# Mutating a helical minibinder against a putative pre-16S rRNA nuclease

The target is a putative pre-16S rRNA nuclease from Flavobacteriales, or one domain of it: MQKVRILLNTQHTKYIGIDYGLKRTGVSISDYNKVISFPLDTIDTSTLIIFLEDLIPNENIEKVIIGKPINLNNQLHELENDILQFIELLQSIFPKIIIERVDERYTSKISSFIIRQSGVNKKSRMNKSIIDKISASLILESYLIMNKK

The starting binder has 70 residues: MEEKLKELVEEYKEKAKKTDDEDEIVDLAAESFAVALEYIEEHAENPEEQFRLFSREVLEFFFEKLEENQ

In silico complex, binder last:
Amino acid sequence: MQKVRILLNTQHTKYIGIDYGLKRTGVSISDYNKVISFPLDTIDTSTLIIFLEDLIPNENIEKVIIGKPINLNNQLHELENDILQFIELLQSIFPKIIIERVDERYTSKISSFIIRQSGVNKKSRMNKSIIDKISASLILESYLIMNKK
Amino acid sequence: MEEKLKELVEEYKEKAKKTDDEDEIVDLAAESFAVALEYIEEHAENPEEQFRLFSREVLEFFFEKLEENQ
Repeated sequence: MQKVRILLNTQHTKYIGIDYGLKRTGVSISDYNKVISFPLDTIDTSTLIIFLEDLIPNENIEKVIIGKPINLNNQLHELENDILQFIELLQSIFPKIIIERVDERYTSKISSFIIRQSGVNKKSRMNKSIIDKISASLILESYLIMNKK
Repeated sequence: MEEKLKELVEEYKEKAKKTDDEDEIVDLAAESFAVALEYIEEHAENPEEQFRLFSREVLEFFFEKLEENQ
């Protein structure tokens, strides 16, 4: 009996997480079992579609998990409009891609706290590298945790 | 993961077990990241790896606890 082997071989797809920003976008990627989130890259938002045109087929991406920003001011409203336009374009290129939105209440609070603490000293260069990558990982990880079976 | 970070994880898990208030649980998670980050910056030989390991342990526990409260 090969139930364990069959489970390891049945899914060749991954998910990605997107922390969409006006200038910079963080990207994370899951393993094939959709248990672990890995930070992948932080890129210029203007090149995000080109990046995903390469990434989605090469990594066999099934779902794109995108944070939904909390409503605090007009800038956040403008960001959501940009996100919706990005989603529309992405789906026109990849009609079968599944888009999921994640409430950022928890991840945004954690990220904001980390940013506030890291801005206090010069060692933050190391922290900035971690912070730039971790936001997208938090979004994807929260989705994976909340949507386990 | 370095022993000090394991101790931080357990400390904050124990604090989170004492409350069902979602805001307190999220505050504890956020505080744990801030404390761990200060330690990692000052002491860790492999900061990115240690932060990733810490992050997964904390997020797995805290988000599962938040899910149970719904």

The site on the target is mostly helical. One stretch presents Tyr106, Ile110, Phe113 and Ile114, and a loop through Met126 leads to another with Ile130, Ile134, Leu138, Glu141 and Ile145. Alongside runs a short loop and strand, target Val35 to Pro39.

All structures and effects on binding here come from computation, not measurement. Each mutant is made from, and compared with, the best design so far, which I call the parent sequence. Residues numbered above 100 are always the target's.

1. Glu22→Leu/Glu38→Arg/Glu67→Met replaces two acidic residues on binder helix 2 and one on helix 3. The starting binder cannot be placed reliably on the target, so their contacts are unknown. Following these mutations, the binder is predicted to bind less tightly. It still has no dependable pose to explain why.

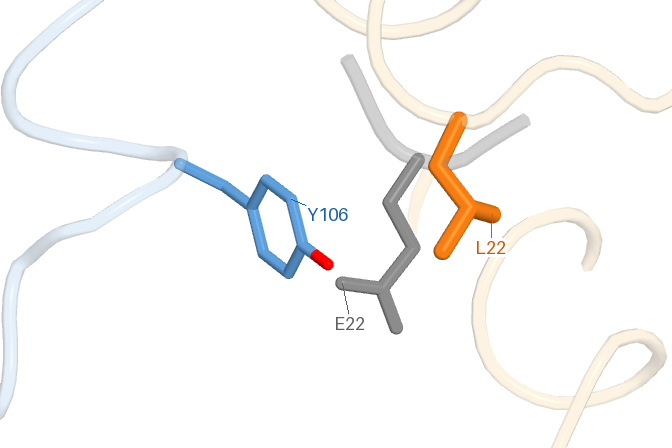
Glu22→Leu is shown with target Tyr106, with the old side chain in gray, the new one in orange and the target in blue. Here and below, any dashes link polar atoms that lie close in one sampled model; the text follows the consensus of the predictions, so the two can differ.

2. Ala30→Lys/Leu37→Gln/Arg56→Gly makes two helix 2 positions polar and removes a side chain from helix 3, none with known partners. For this mutant, we'd expect weaker binding than the parent's. Its placement is also uncertain, so contacts offer no explanation.

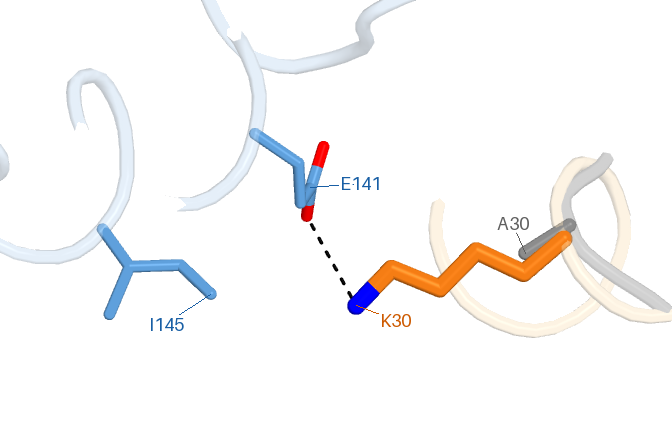
Ala30→Lys is shown with target Glu141 and Ile145, the old binder superimposed on the new pose.

3. Val26→Tyr/Ala30→Tyr/Glu42→Asp adds two aromatic rings to helix 2 and shortens an acidic side chain, again at positions without assigned contacts. The binder bearing them underperforms the parent in the prediction. It too lacks a convincing pose, leaving the cause open.

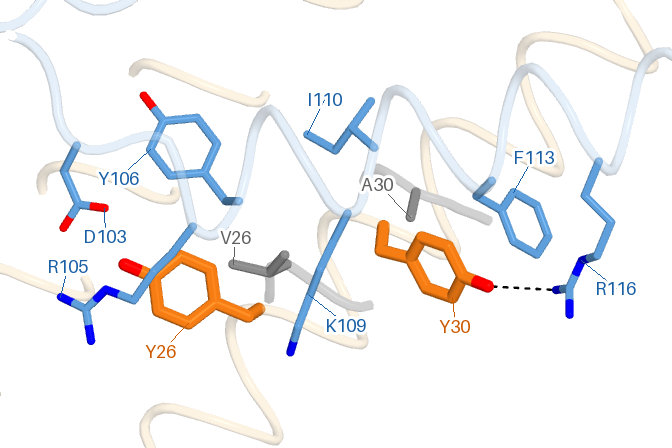
Ala30→Tyr and Val26→Tyr are shown with target residues including Tyr106, Lys109, Ile110 and Phe113.

4. Ser32→Ala/Pro47→Phe/Arg52→Gly changes one residue on helix 2 and two on helix 3, whose partners are likewise unknown. This mutant is computed to be strongly affinity-enhancing and becomes the parent sequence. The binder now has a defined pose, with its Phe47 against target Ile130 and Ile134 and its Gly52 grazing target Ile36, Ser37 and Phe38. Binder Ala32 makes no lasting contact. Plausibly the ring supplies a hydrophobic anchor while losing the arginine lets helix 3 approach the strand, but the contributions cannot be separated.

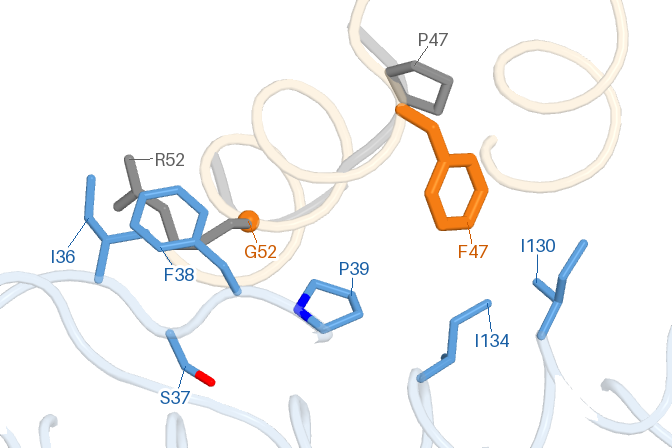
Arg52→Gly and Pro47→Phe are shown with target Ile36 to Pro39, Ile130 and Ile134, the old binder superimposed on the new pose.

5. Ala29→Phe/Arg56→Phe/Leu66→Tyr introduces three aromatics. Binder Ala29 brushes Ile110, and Leu66 rests on Tyr106. Arg56 hydrogen-bonds to the target's Val35 backbone, forms a salt bridge with Glu141 and lies along Ile145, close to the like charge of Lys148. With these mutations, the binder is predicted to bind much less tightly. Phe29 finds no steady partner, and Tyr66 stays on Tyr106. Phe56 covers target Val35, Ile36 and Glu141, but its ring cannot replace the arginine's polar bonds, a likely cost.

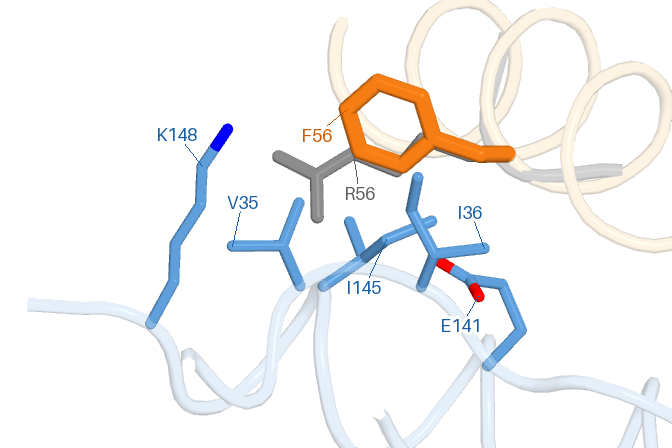
Arg56→Phe is shown with target Val35, Ile36, Glu141, Ile145 and Lys148.

6. Asp23→Tyr/Leu59→Trp/Leu66→Trp replaces a helix 2 aspartate paired with target Lys109 and two helix 3 leucines, the first against Leu138 and Glu141, the second against Tyr106. We'd expect binding far weaker than the parent's. Tyr23 gives up the salt bridge, Trp59 reaches as far as Tyr106, Ile110 and Ile145, and Trp66 stays on Tyr106. Binder Glu22 and Phe63 lose their hold on Tyr106, suggesting that the extra bulk disturbs neighbouring contacts.

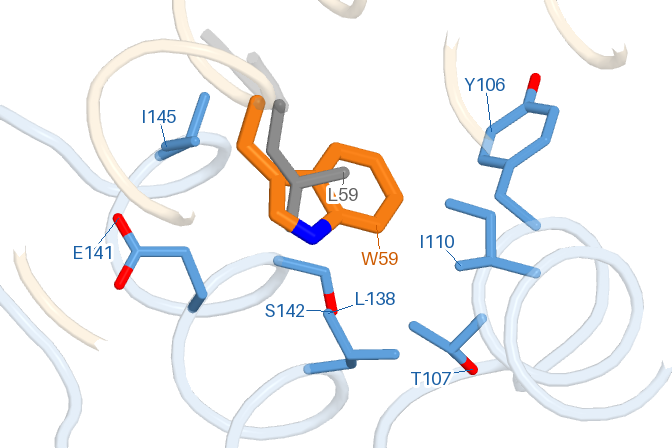
Leu59→Trp is shown with target residues including Tyr106, Ile110, Leu138, Glu141 and Ile145.

7. Glu22→Gln/Glu41→Lys/Leu53→Phe alters the edges of the interface. Binder Glu22 lies against Tyr106 and hydrogen-bonds to it, Glu41 skims Ser124 and Ile130, and Leu53 just reaches target Ile36. The modelled mutant underperforms the parent. Lys41 gains a hydrogen bond to Asn127 and Phe53 settles on target Ile36 and Phe38, but Gln22 nearly lets go of Tyr106 and binder Phe51 leaves Ser137. The losses may outweigh the gains.

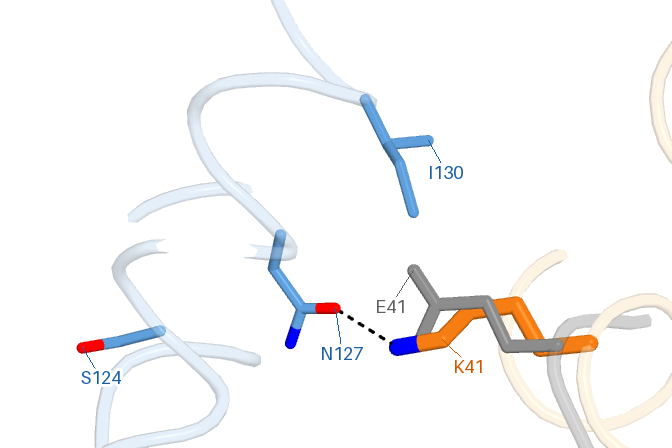
Glu41→Lys is shown with target Ser124, Asn127 and Ile130.

8. Phe33→Lys/Ser55→Lys/Phe63→His involves both contact helices. Binder Phe33 sits among Ile110, Ile114 and Leu138, Ser55 brushes Leu138 and Glu141, and Phe63 meets Tyr106, Ser142, Ile145 and Met146. The mutant is computed to be strongly affinity-lowering, and its pose becomes uncertain. Putting lysine into an aliphatic patch is probably costly, since its charge must shed water without gaining a partner, though the other mutations may contribute.

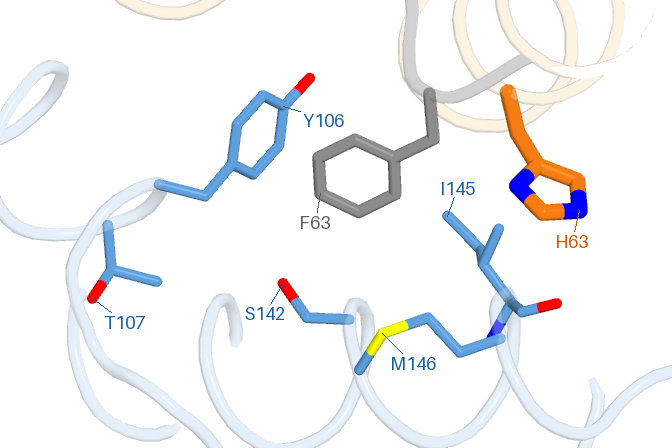
Phe63→His is shown with target Tyr106, Thr107, Ser142, Ile145 and Met146.

9. Val26→Gln/Ala30→Leu/Gly52→Phe enlarges three small residues. Binder Val26 touches Tyr106 and Lys109, Ala30 fits against Ile110 and Phe113, and Gly52 faces the target strand. Following these mutations, the binder is predicted to bind far less tightly. No reliable pose remains, perhaps because the larger side chains hold the helices off the surface.

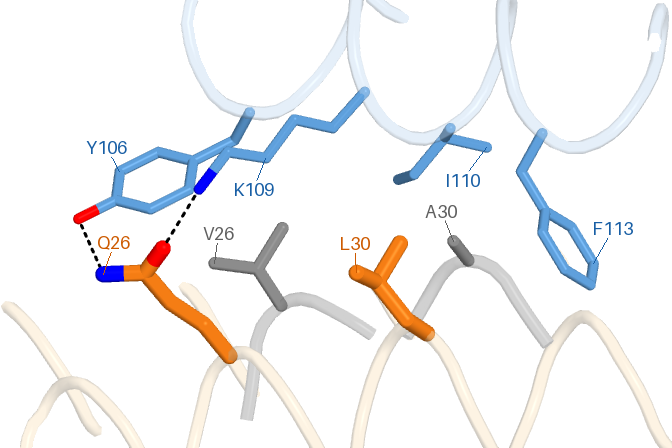
Ala30→Leu and Val26→Gln are shown with target Tyr106, Lys109, Ile110 and Phe113.

10. Asp23→Ile/Gly52→Ala/Leu59→Lys changes the salt-bridge partner of Lys109, the glycine beside the target strand and the leucine against Leu138 and Glu141. For this mutant, we'd expect much weaker binding than the parent's. It cannot be placed with confidence. The lost ion pair, an extra methyl by the strand and a charge beside Leu138 are all possible causes.

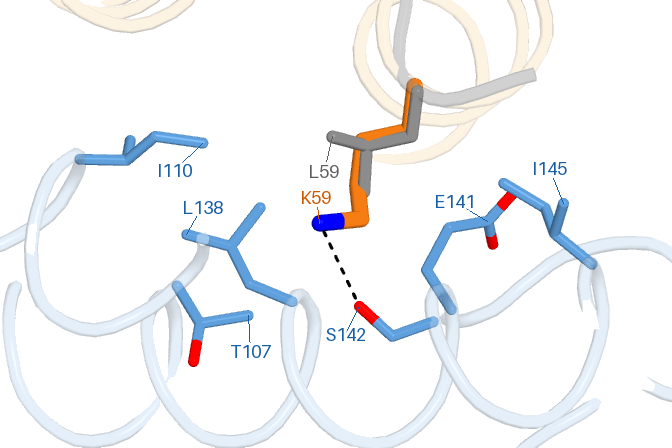
Leu59→Lys is shown with target residues including Ile110, Leu138, Glu141 and Ile145.

11. Glu41→Ser/Phe51→Met/Gly52→Ile replaces a glutamate near Ser124 and Ile130, a ring seated among target Pro39, Ile134, Ser137 and Leu138, and the strand-facing glycine. The binder bearing them falls far behind the parent in the prediction, and its pose is undefined. Phenylalanine, alanine and isoleucine at binder position 52 all accompany this result. That suggests there is little room there, although none is tested alone.

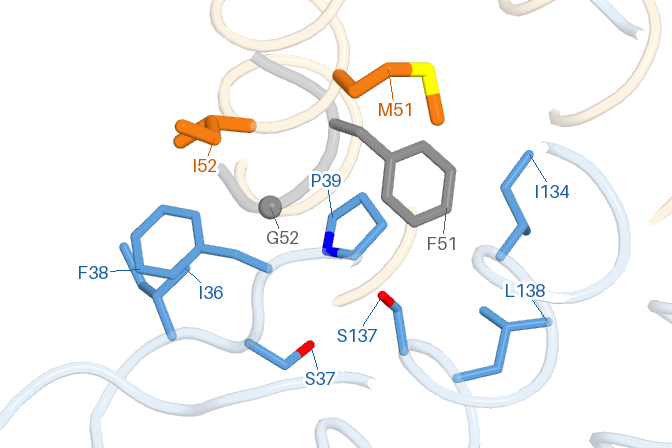
Phe51→Met and Gly52→Ile are shown with target Ile36 to Pro39, Ile134, Ser137 and Leu138.

12. Val26→Trp/Glu41→Leu/Arg56→His replaces the valine on Tyr106 and Lys109, the glutamate near Ser124 and Ile130, and the arginine bonded to target Val35 and Glu141. This mutant is computed to be affinity-enhancing and becomes the parent sequence. Trp26 lies against Tyr106 and Ile110. Leu41 nestles against Arg125, Met126 and Ile130, with a backbone hydrogen bond to Arg125. His56 hydrogen-bonds to both the target's Val35 backbone and Glu141, without arginine's charge near Lys148. Binder Leu37 also gains Met126, and Phe47 gains target Pro39 and Lys133. Better hydrophobic coverage with polar partners still satisfied may explain the combined effect.

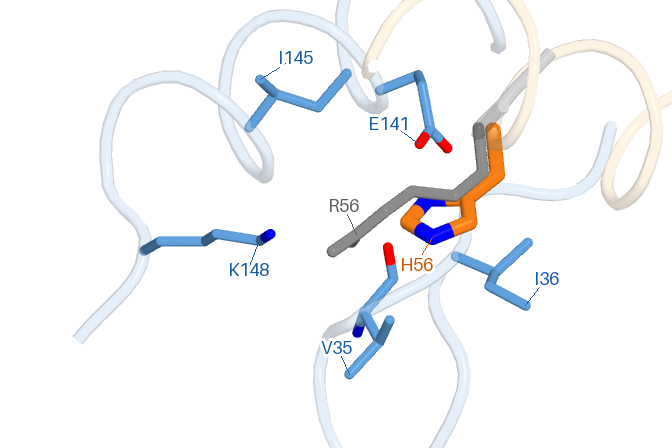
Arg56→His is shown with target Val35, Ile36, Glu141, Ile145 and Lys148.

13. Ala34→Val/Leu37→Ile/Phe63→Tyr changes an alanine on Phe113 and Gln117, a leucine on Ile114 and Met126, and a ring on Ser142, Ile145 and Met146. This binder is predicted to bind about as tightly as the parent, which is retained. Val34 adds Ile114, Ile37 adds Ile134, and Tyr63 reaches Tyr106 and hydrogen-bonds to Ser142, while binder Phe47 loses target Pro39 and Lys133. The substitutions largely preserve hydrophobic character and seem tolerated together, though small effects could be cancelling.

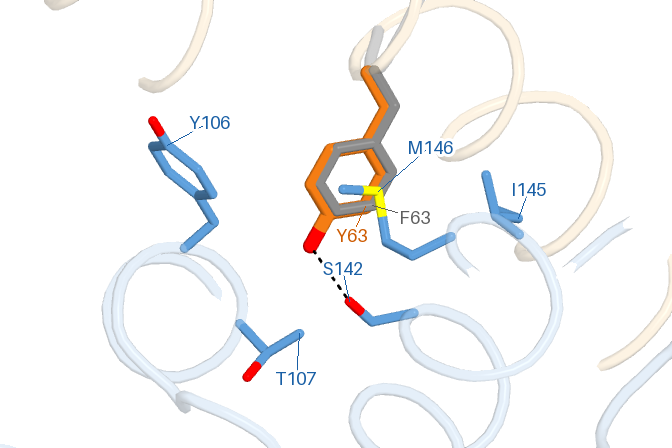
Phe63→Tyr is shown with target Tyr106, Thr107, Ser142, Ile145 and Met146.

14. Phe33→Thr/Leu37→Ile/Phe47→Pro replaces the ring on Ile110 and Leu138, the leucine on Ile114 and Met126, and the ring among target Pro39, Ile130, Lys133 and Ile134. We'd expect binding far weaker than the parent's. Thr33 keeps Ile110 and hydrogen-bonds to Tyr106 but misses Leu138, Ile37 trades Met126 for Ile134, and Pro47 makes no stable contact. Since Ile37 appears tolerated in mutant 13, the missing rings are the likelier cause.

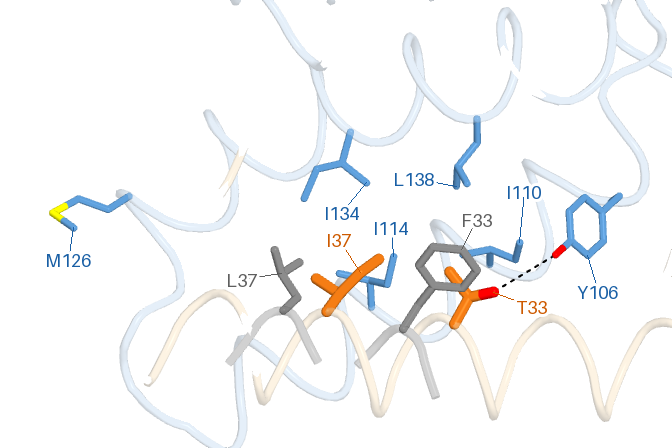
Leu37→Ile and Phe33→Thr are shown with target Tyr106, Ile110, Ile114, Met126, Ile134 and Leu138.

15. Trp26→Thr/Ala30→Tyr/His56→Leu changes the indole on Tyr106 and Ile110, the alanine on Ile110 and Phe113, and the histidine bridging target Val35 and Glu141. The modelled mutant underperforms the parent by a wide margin. Thr26 has no steady partner, while Tyr30 keeps the alanine's contacts and adds Lys109. Leu56 touches Glu141, with a backbone hydrogen bond, but loses target Val35 and Ile36. The tyrosine apparently cannot make up for the indole and the bridge, and may itself be too large.

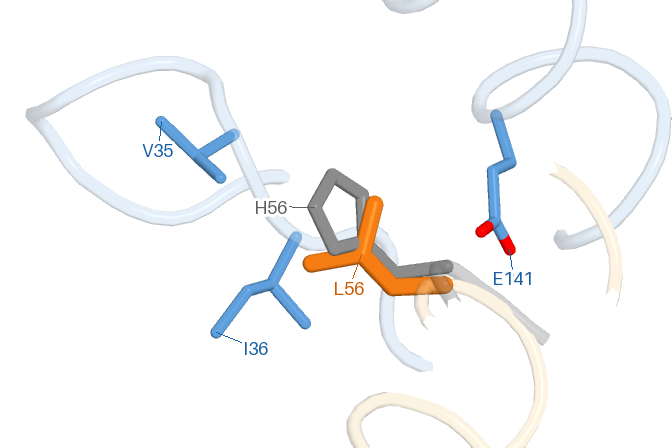
His56→Leu is shown with target Val35, Ile36 and Glu141.

16. Phe33→Ala/Glu49→Leu/Phe63→Tyr alters the ring on Ile110 and Leu138, a helix 3 glutamate grazing target Phe38, and the ring on Ser142, Ile145 and Met146. The mutant is computed to be affinity-lowering. Leu49 now leans on target Phe38 and Tyr63 again bonds to Ser142, but Ala33 only skims Ile110 and Ile114. With Tyr63 apparently tolerated in mutant 13, I suspect the space left by binder Phe33.

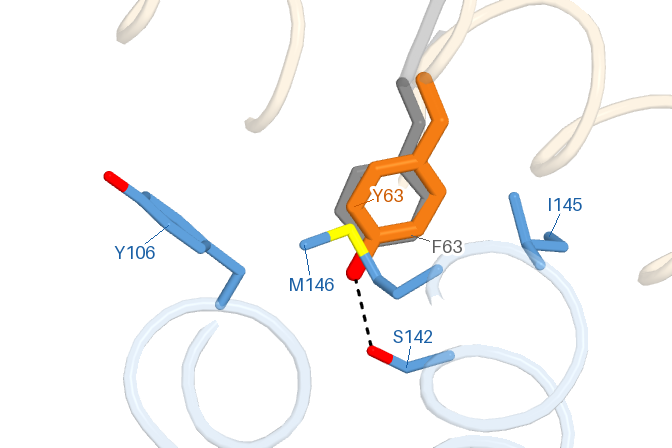
Phe63→Tyr is shown with target Tyr106, Ser142, Ile145 and Met146.

17. Glu22→Ile/Glu38→Leu/Phe51→Val replaces a glutamate now just brushing Tyr106, another hydrogen-bonded to Ser124, and the ring among target Pro39, Ile134, Ser137 and Leu138. Following these mutations, the binder is predicted to bind much less tightly. Ile22 holds no contact, Leu38 loses the hydrogen bond, and Val51 keeps only target Pro39. Valine is probably too short to span the gap from strand to helix, and binder Leu41 also loses packing against Arg125 and Ile130.

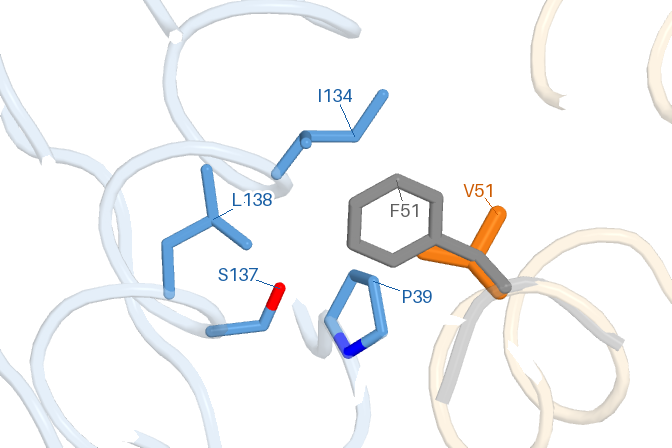
Phe51→Val is shown with target Pro39, Ile134, Ser137 and Leu138.

18. Trp26→Leu/Glu38→Tyr/His56→Phe changes the indole on Tyr106 and Ile110, the glutamate bonded to Ser124, and the histidine linking target Val35 and Glu141. Here we'd expect far weaker binding than the parent's. Leu26 swaps Ile110 for Lys109, and Tyr38 lies along Gln117, Ser124 and Met126, bonding to the backbone of Gln117 and Ser118. Phe56 keeps the histidine's neighbours without its hydrogen bonds. As in mutant 5, unsatisfied polar groups are a plausible cost, here alongside the loss of the indole.

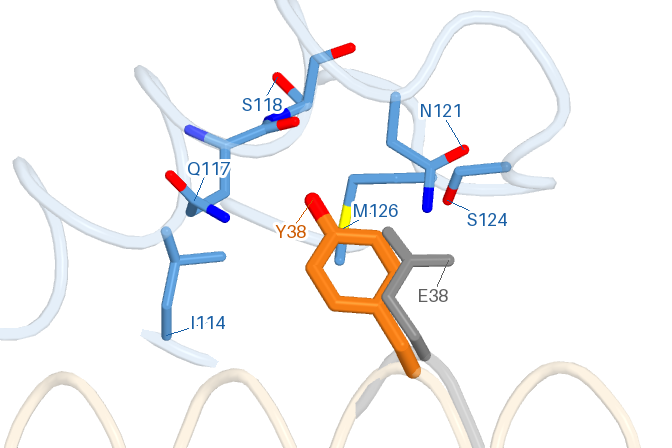
Glu38→Tyr is shown with target Ile114, Gln117, Ser118, Asn121, Ser124 and Met126.

The best design is mutant 12, which carries Val26→Trp/Ser32→Ala/Glu41→Leu/Pro47→Phe/Arg52→Gly/Arg56→His. It has a confidently modelled interface and is predicted to bind far better than the starting binder.

Its sequence is: MEEKLKELVEEYKEKAKKTDDEDEIWDLAAEAFAVALEYILEHAENFEEQFGLFSHEVLEFFFEKLEENQ

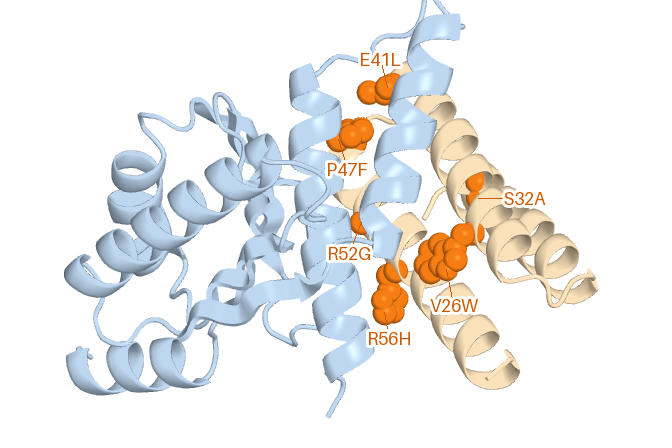
The final complex is shown with the target in pale blue, the binder in pale orange and the side chains that differ from the start as orange spheres.

For this target, the predictions favor a hydrophobic face spread over two helices, although each position's role is inferred from mutations made in groups. On binder helix 2, they favor tryptophan at 26 against Tyr106 and Ile110, phenylalanine at 33 between Ile110 and Leu138, small residues at 30 and 34 against Phe113, and aliphatic ones at 37 and 41 near Met126. On helix 3, they favor phenylalanines at 47 and 51 around target Pro39 and Ile134, glycine at 52 beside the strand, leucine at 59, and phenylalanine or tyrosine at 63 against Ile145 and Met146.

The favored polar contacts are specific. Binder position 56 does best with a side chain, such as histidine, that can bond to both the target's Val35 backbone and Glu141. Around it, binder Glu38, Glu48 and Glu60 pair with Ser124, Lys133 and Lys148, respectively, though the last two pairs are untested. The predictions disfavor lysine at 33 or 59, shrinking the aromatic anchors, adding bulk at 30, 52 or 59, and a purely hydrophobic side chain at 56, even when such mutants gain contacts elsewhere.